# Nanobody replacements against an Entomoplasmatales FeS assembly protein

The nanobody covers a mostly helical surface of an FeS assembly protein from Entomoplasmatales, where nonpolar patches lie among amide and charged side chains. All structures and binding effects here, however plausible, are computed and not measured.

Target sequence: MFNKADKIQLRQIIMEHYTEPENKGLIKNEKAIIKFQDSPTCSDEINVQLLIENNKIINARFDGNACAISTASTDILSSKLINLTLSEAEEQLVNYYNMIAGNDYNEQILDELIAFWEINKQGNRINCALLGADGFRKILKGEE

Starting nanobody: EVQLVESGGGLVQAGGSLRLSCVASGISLKDGLLAWYRQPPGNERDWVATIIDDKTSYADSVKGRFTVSRDNAKNTLYLQMNSLEPEDTATYYCWDVHNNIWGQGTLVTVSS

Structure prediction before any mutation:
Amino acid sequence: MFNKADKIQLRQIIMEHYTEPENKGLIKNEKAIIKFQDSPTCSDEINVQLLIENNKIINARFDGNACAISTASTDILSSKLINLTLSEAEEQLVNYYNMIAGNDYNEQILDELIAFWEINKQGNRINCALLGADGFRKILKGEE
Amino acid sequence: EVQLVESGGGLVQAGGSLRLSCVASGISLKDGLLAWYRQPPGNERDWVATIIDDKTSYADSVKGRFTVSRDNAKNTLYLQMNSLEPEDTATYYCWDVHNNIWGQGTLVTVSS
């Protein structure tokens, strides 16, 4: 469905998730874990949130002020993580990291995350594409 | 003043081993998405290995022969290269992907 060569389609994915995010807005739940993320190079600031029950991600949310790349990548990733086990979520994150680093990766499990497959050619935007992923990774590791 | 500095390259005969180091200053390599790339003479940079946390990935051409690792106490990324072949001849670069910082490279020459 998503063609890596169709740059217009990929940009539309980003703009749709930037302007109408599906997972923006934190939930009030004492068991949900929140991690703050900021960029040292710009004013992007977000919180990411996971609600984890019985080794599964029940909900994934985020909120804050960020550019289109950070917002869209975090929103798409939030949707991907919901209903995954923690092990499956880690595999999704590692695969996303592999794509960003220009490695071999499993294209079939990326879905809309493929919109960022060439972000490493835009070096000043790499950190934006990783902001939400890093936050979710920290929650999964149990680290601050 | 942020920089990555590779070292450990040199001339080695086929079948030999080398360990490359990439020392970071001004930034921490802990929690970083880090990669080794290599540029064979007259060619583009090719991916070699990536590490994030304790997860590693390798290009098919080096699997089983190369190992990437990180020592957080020394703020250093390593590439252990065993069973070297002439096709491994290249300048090797480390890359801090988050910060988009590359080292200057270290030359590895594998003679037959």

Numbering runs sequentially along each chain, with no antibody scheme. Every replacement is in the binder, and each variant is compared with its parent, the best design so far.

## T50V

Problem: Suppose T50V is introduced. What happens to binding?

Solution: Predicted binding increases. In CDR2, threonine packs against and hydrogen-bonds to target Asn103. Valine, similar in shape but without a hydroxyl, keeps only the packing, and binder Trp47 also loses its bond to Asn103. These contacts do not explain the gain. T50V is carried forward.

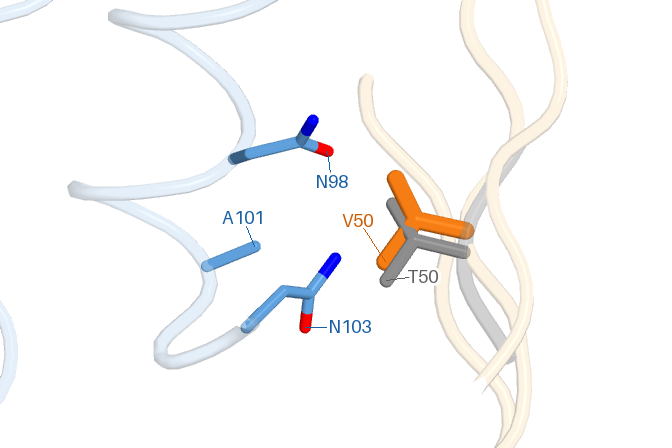
T50V, with the old side chain gray, the new one orange, and target Asn98, Ala101 and Asn103 blue. Dashes in these pictures mark polar contacts in a single prediction; the description keeps to bonds found in a majority of the models.

## K55L/W95R

Problem: Does K55L/W95R undermine what the parent does well?

Solution: No, it is predicted to build on it. In CDR2, Leu55 gives up lysine's salt bridge to target Glu90 but still rests against Glu90 and Val94. In CDR3, tryptophan packs against target Ala101 and Asn120, whereas Arg95 hydrogen-bonds to the Ala101 backbone and to Asn120. Elsewhere, binder Trp47 and His98 gain hydrogen bonds, while Asp31 loses its polar contacts. Both replacements are kept, though this variant cannot divide the credit.

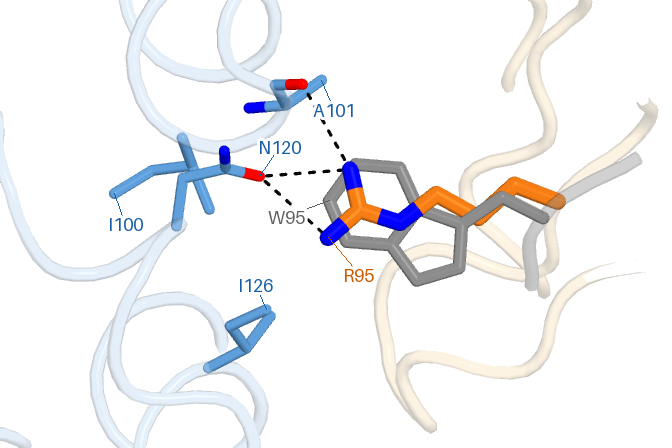
W95R beside target Ile100, Ala101, Asn120 and Ile126.

## H98Y

Problem: Does H98Y leave binding intact?

Solution: No, it greatly impairs modelled binding. Like histidine, tyrosine at this CDR3 position contacts target Leu130 and hydrogen-bonds to Asp134. However, the backbone bond to target Asn127 disappears, and binder Asn100 leaves target Gly123 and Ile126. The larger ring may displace the loop.

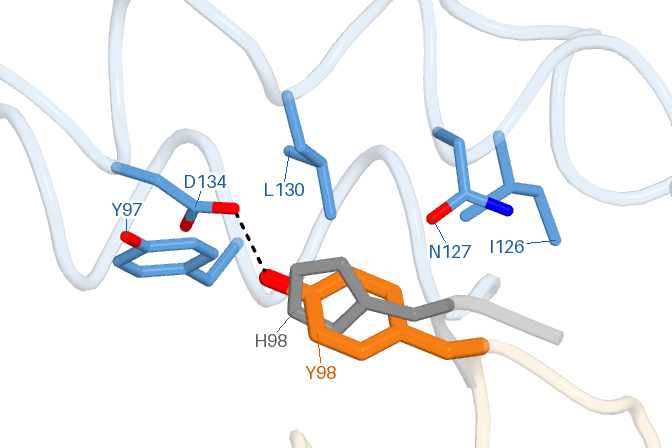
H98Y near target Ile126, Asn127, Leu130 and Asp134.

## I52L

Problem: Would the I52L variant bind better or worse than the parent?

Solution: Worse, by prediction. Isoleucine in CDR2 lies against target Tyr97 and Arg137, while leucine here touches only Tyr97. Binder Asp53 also stops packing against Arg137, and new contacts to that arginine from binder Asp54 and Leu55 do not compensate. Isoleucine's branching near the backbone may fit better.

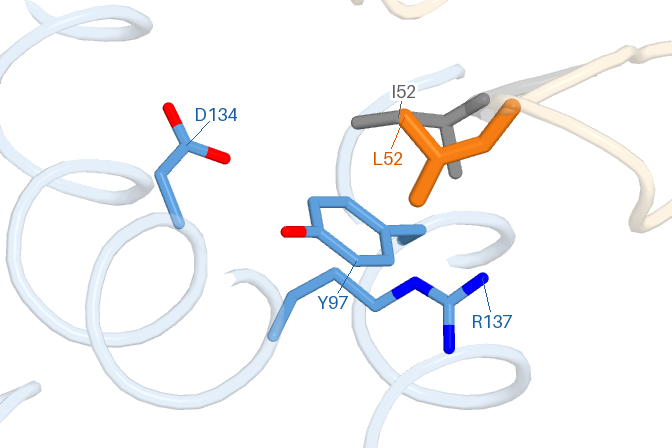
I52L with target Tyr97, Asp134 and Arg137.

## S57G/V97L

Problem: What is the expected affinity change for S57G/V97L?

Solution: A large predicted decrease. Glycine in CDR2 cannot make Ser57's hydrogen bond to target Asn98. In CDR3, Val97 sits against target Ala101, but leucine only grazes Ile126 and Asn127. The whole nanobody settles differently, and either replacement could be responsible.

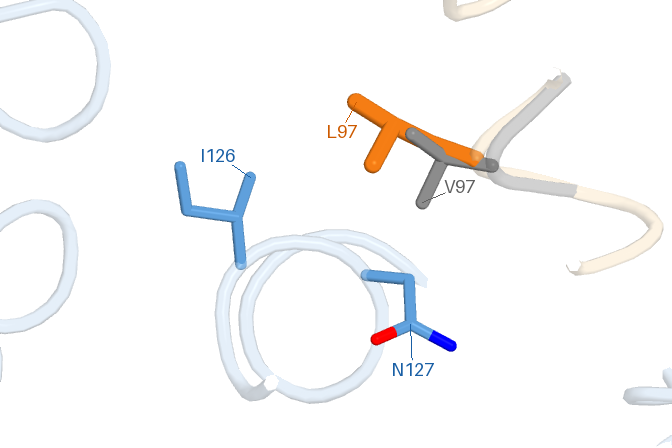
V97L near target Ile126 and Asn127, with the old binder laid onto the new pose.

## H98V/N100L

Problem: If H98V/N100L is introduced, how does binding respond?

Solution: Computed binding falls sharply. Val98 contacts target Ile126 in place of histidine's packing against Leu130 and bonds to Asn127 and Asp134. Leu100 keeps asparagine's contact with target Gly123 but not Ile126, and binder Arg95 loses its bond to Asn120. Together, these nonpolar side chains seem to loosen CDR3's polar attachments.

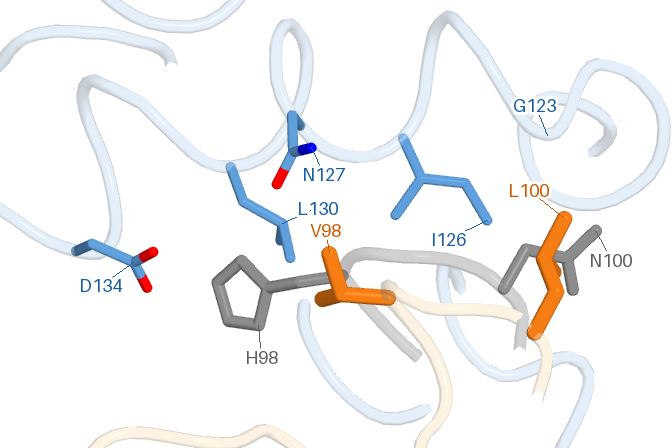
H98V/N100L facing target Gly123, Ile126, Asn127, Leu130 and Asp134.

## V50T/L55K

Problem: Does V50T/L55K erode the parent's hold on the target?

Solution: No, it is predicted to keep pace. Where valine only brushes target Asn98 and Asn103, Thr50 hydrogen-bonds to both. Lys55 restores the salt bridge to target Glu90 and, like leucine, contacts Val94. Meanwhile, binder Tyr37 and Trp47 lose bonds to Ala101 and Asp104, so gains and losses may cancel. The parent keeps Val50 and Leu55.

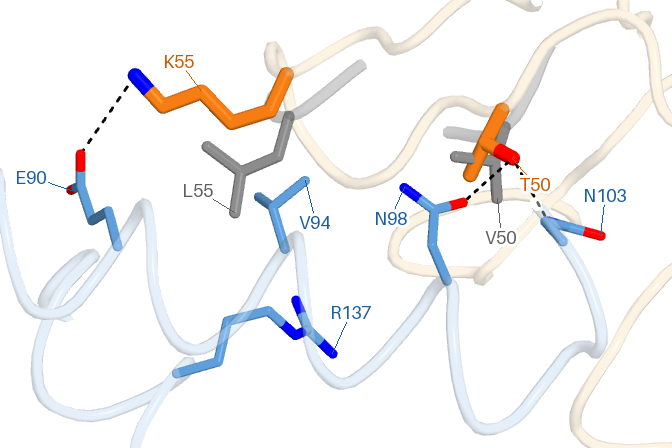
V50T/L55K with target Glu90, Val94, Asn98, Asn103 and Arg137.

## G32S/D54G

Problem: Does binding survive G32S/D54G?

Solution: Yes, and it is predicted to improve. Position 32 in CDR1 makes no lasting target contact as glycine or serine, and position 54 in CDR2 only skims target Lys141 as aspartate or glycine. Binder Leu55 does gain packing against target Arg137. A change in loop shape is possible, but the contacts leave the cause open. Both replacements join the parent.

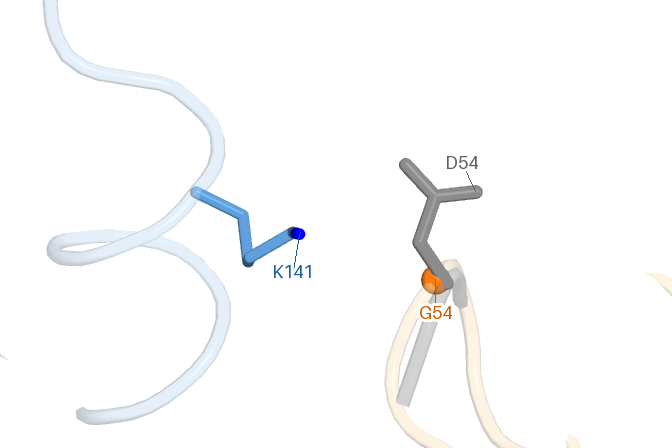
D54G near target Lys141.

## I52L/L55S

Problem: Would I52L/L55S bind more or less tightly than the parent?

Solution: Much less tightly, in the model. Leu52 retains isoleucine's contacts with target Tyr97 and Arg137 this time. Leu55 spans target Glu90, Val94 and Arg137, whereas the small, polar serine scarcely reaches Val94. Uncovering this patch probably hurts, although I52L is also unfavorable alone.

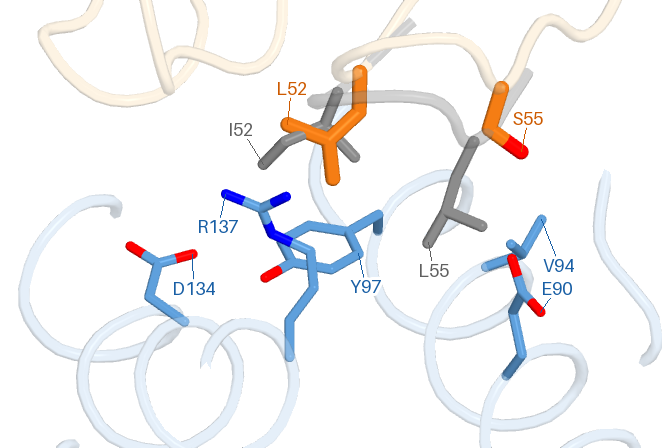
I52L/L55S opposite target Glu90, Val94, Tyr97 and Arg137.

## L55Y/N100F

Problem: What affinity change is expected from L55Y/N100F?

Solution: A predicted decrease. Tyr55 keeps leucine's packing against target Glu90 and Val94 and adds a hydrogen bond to Glu90, but misses Arg137. Phe100 touches target Gly123 and Ile126 as asparagine does, while binder Val97 loses contact with Ala101. Either ring may be too bulky for its place.

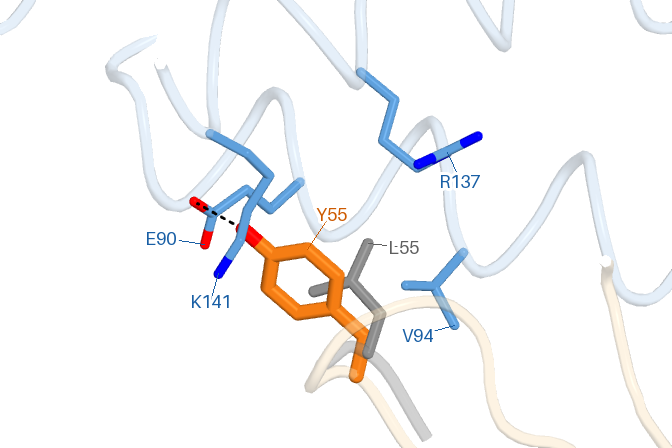
L55Y with target Glu90, Val94, Arg137 and Lys141.

## H98R

Problem: Suppose the parent receives H98R. What becomes of binding?

Solution: Predicted binding drops steeply. Arginine forms a salt bridge with target Asp134 and still contacts Leu130. Yet histidine's packing against Asp134 and backbone bond to Asn127 are gone, and binder Ile52 leaves target Arg137. As with tyrosine, reaching Asp134 is not enough; histidine's compact ring probably seats the loop better.

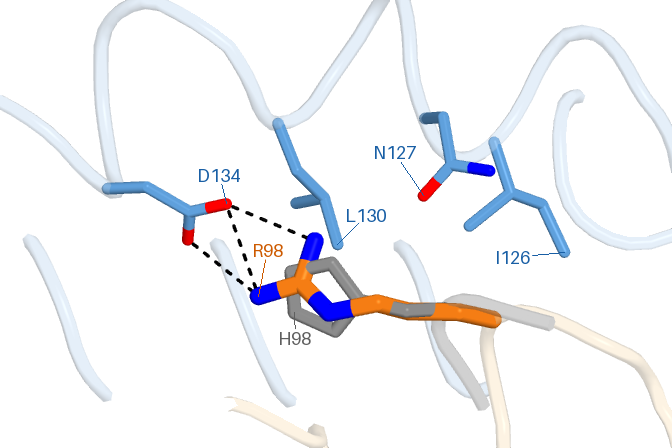
H98R beside target Ile126, Asn127, Leu130 and Asp134.

## R95W

Problem: Does R95W undercut the parent's strengths?

Solution: Yes, it is predicted to weaken binding. Tryptophan packs against target Ala101 and Asn120 without arginine's hydrogen bonds to them. Binder His98 also loses its backbone bond to Asn127, and Leu55 its contact with Arg137. This lone reversal supports Arg95's value, probably as a flexible donor to the oxygen atoms here.

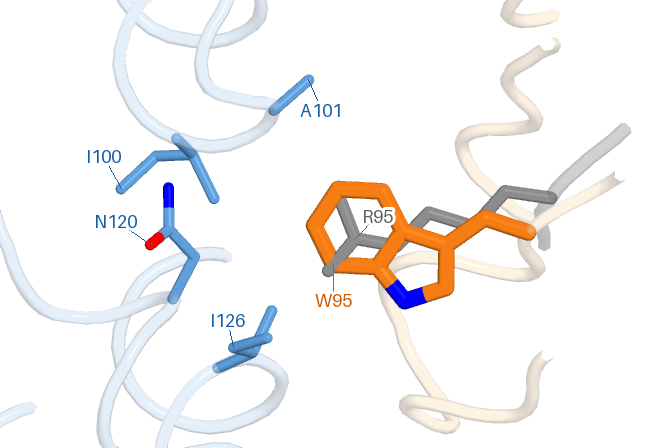
R95W among target Ile100, Ala101, Asn120 and Ile126.

## L33I/R95H

Problem: Is binding preserved with L33I/R95H?

Solution: No, predicted binding is severely impaired. In the parent, Leu33 in CDR1 lies against target Tyr97, and Arg95 bonds to Ala101 and Asn120. The variant has no reliable placement on the target, so its contacts cannot be read. Histidine is shorter than arginine, but this pairing cannot assign blame.

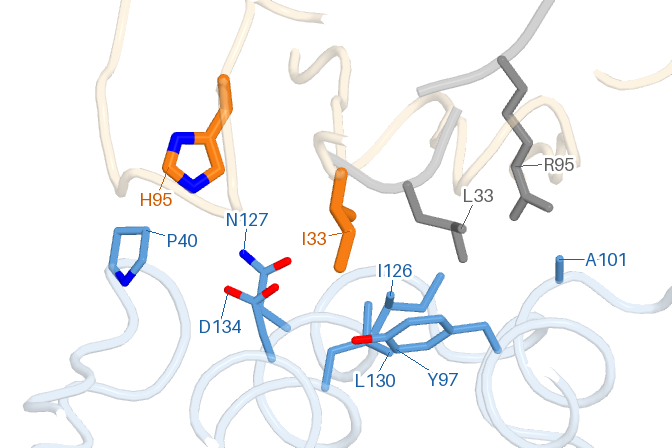
L33I/R95H, with target residues including Tyr97, Ala101, Ile126 and Leu130.

## L33I

Problem: Would L33I alone bind better or worse than the parent?

Solution: Far worse, by prediction. Isoleucine contacts target Tyr97 just as leucine does. Binder Ile52 gains contact with Val94, while Leu55 loses Arg137. These small shifts hardly account for such a decline, though branching close to the backbone may fit poorly here.

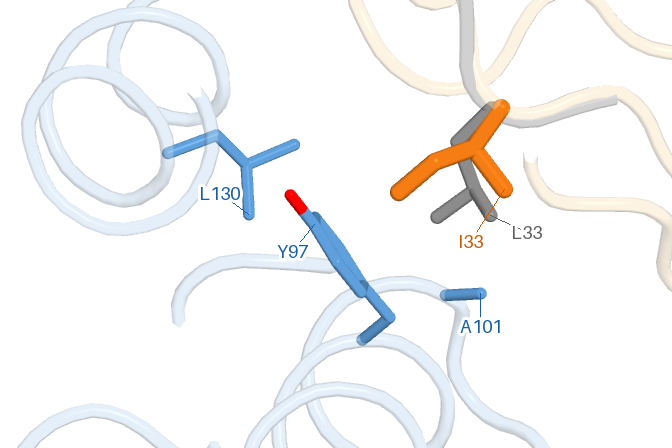
L33I facing target Tyr97, Ala101 and Leu130.

## S57K/V97Y

Problem: How is affinity expected to change with S57K/V97Y?

Solution: A large decrease is predicted. Lys57 trades serine's hydrogen bond to target Asn98 for packing, and bonds to the Asp104 backbone. Tyr97 of the binder keeps valine's contacts with target Ala101 and Ile126 and adds a bond to the Ala101 backbone. However, binder Trp47 loses its hold on Asp104, and Leu55 leaves Arg137. One or both larger side chains may crowd out existing contacts.

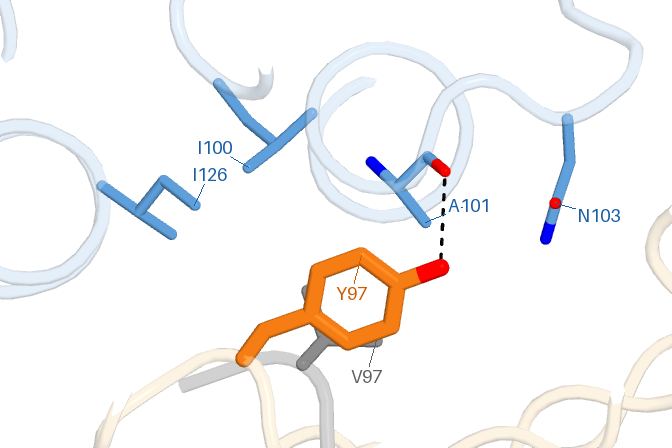
V97Y with target Ile100, Ala101, Asn103 and Ile126.

## What this target wants from a binder

The best design overall carries G32S/T50V/D54G/K55L/W95R. It is predicted to bind far better than the start, with a confidently modelled interface.

Final nanobody: EVQLVESGGGLVQAGGSLRLSCVASGISLKDSLLAWYRQPPGNERDWVAVIIDGLTSYADSVKGRFTVSRDNAKNTLYLQMNSLEPEDTATYYCRDVHNNIWGQGTLVTVSS

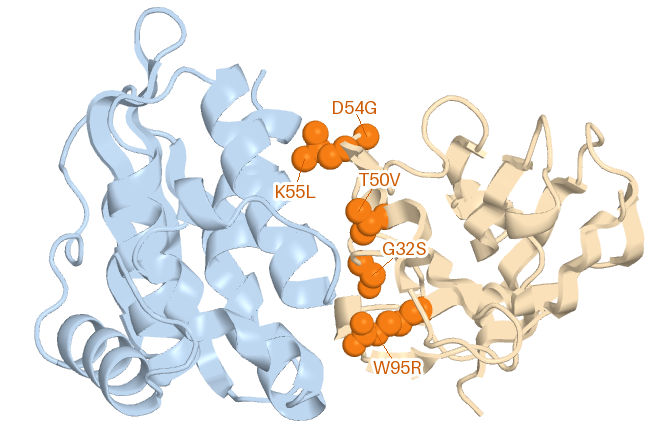
The final complex, with the target pale blue, the binder pale orange, and side chains that differ from the start as orange spheres.

In CDR3, the predictions favor Arg95 donating hydrogen bonds to target Ala101 and Asn120, and His98 fitting against Asn127, Leu130 and Asp134. They also favor keeping compact Val97 and Asn100 beside target Ile126, although these are changed only in pairs.

Over target Val94, Tyr97 and Arg137, the predictions favor aliphatic side chains of particular shapes: leucine at binder position 33, isoleucine at 52, and leucine at 55, where lysine with Thr50 does about as well. Binder Asp53 pairs with target Arg137, Ser57 bonds to Asn98, and framework Tyr37 and Trp47 hold Ala101, Asn103 and Asp104.

The predictions argue against replacing His98, swapping leucine and isoleucine at 33 or 52, and adding aromatic bulk to CDR3. On this surface, a new hydrogen bond or salt bridge is no guarantee of better predicted binding when neighboring contacts are lost.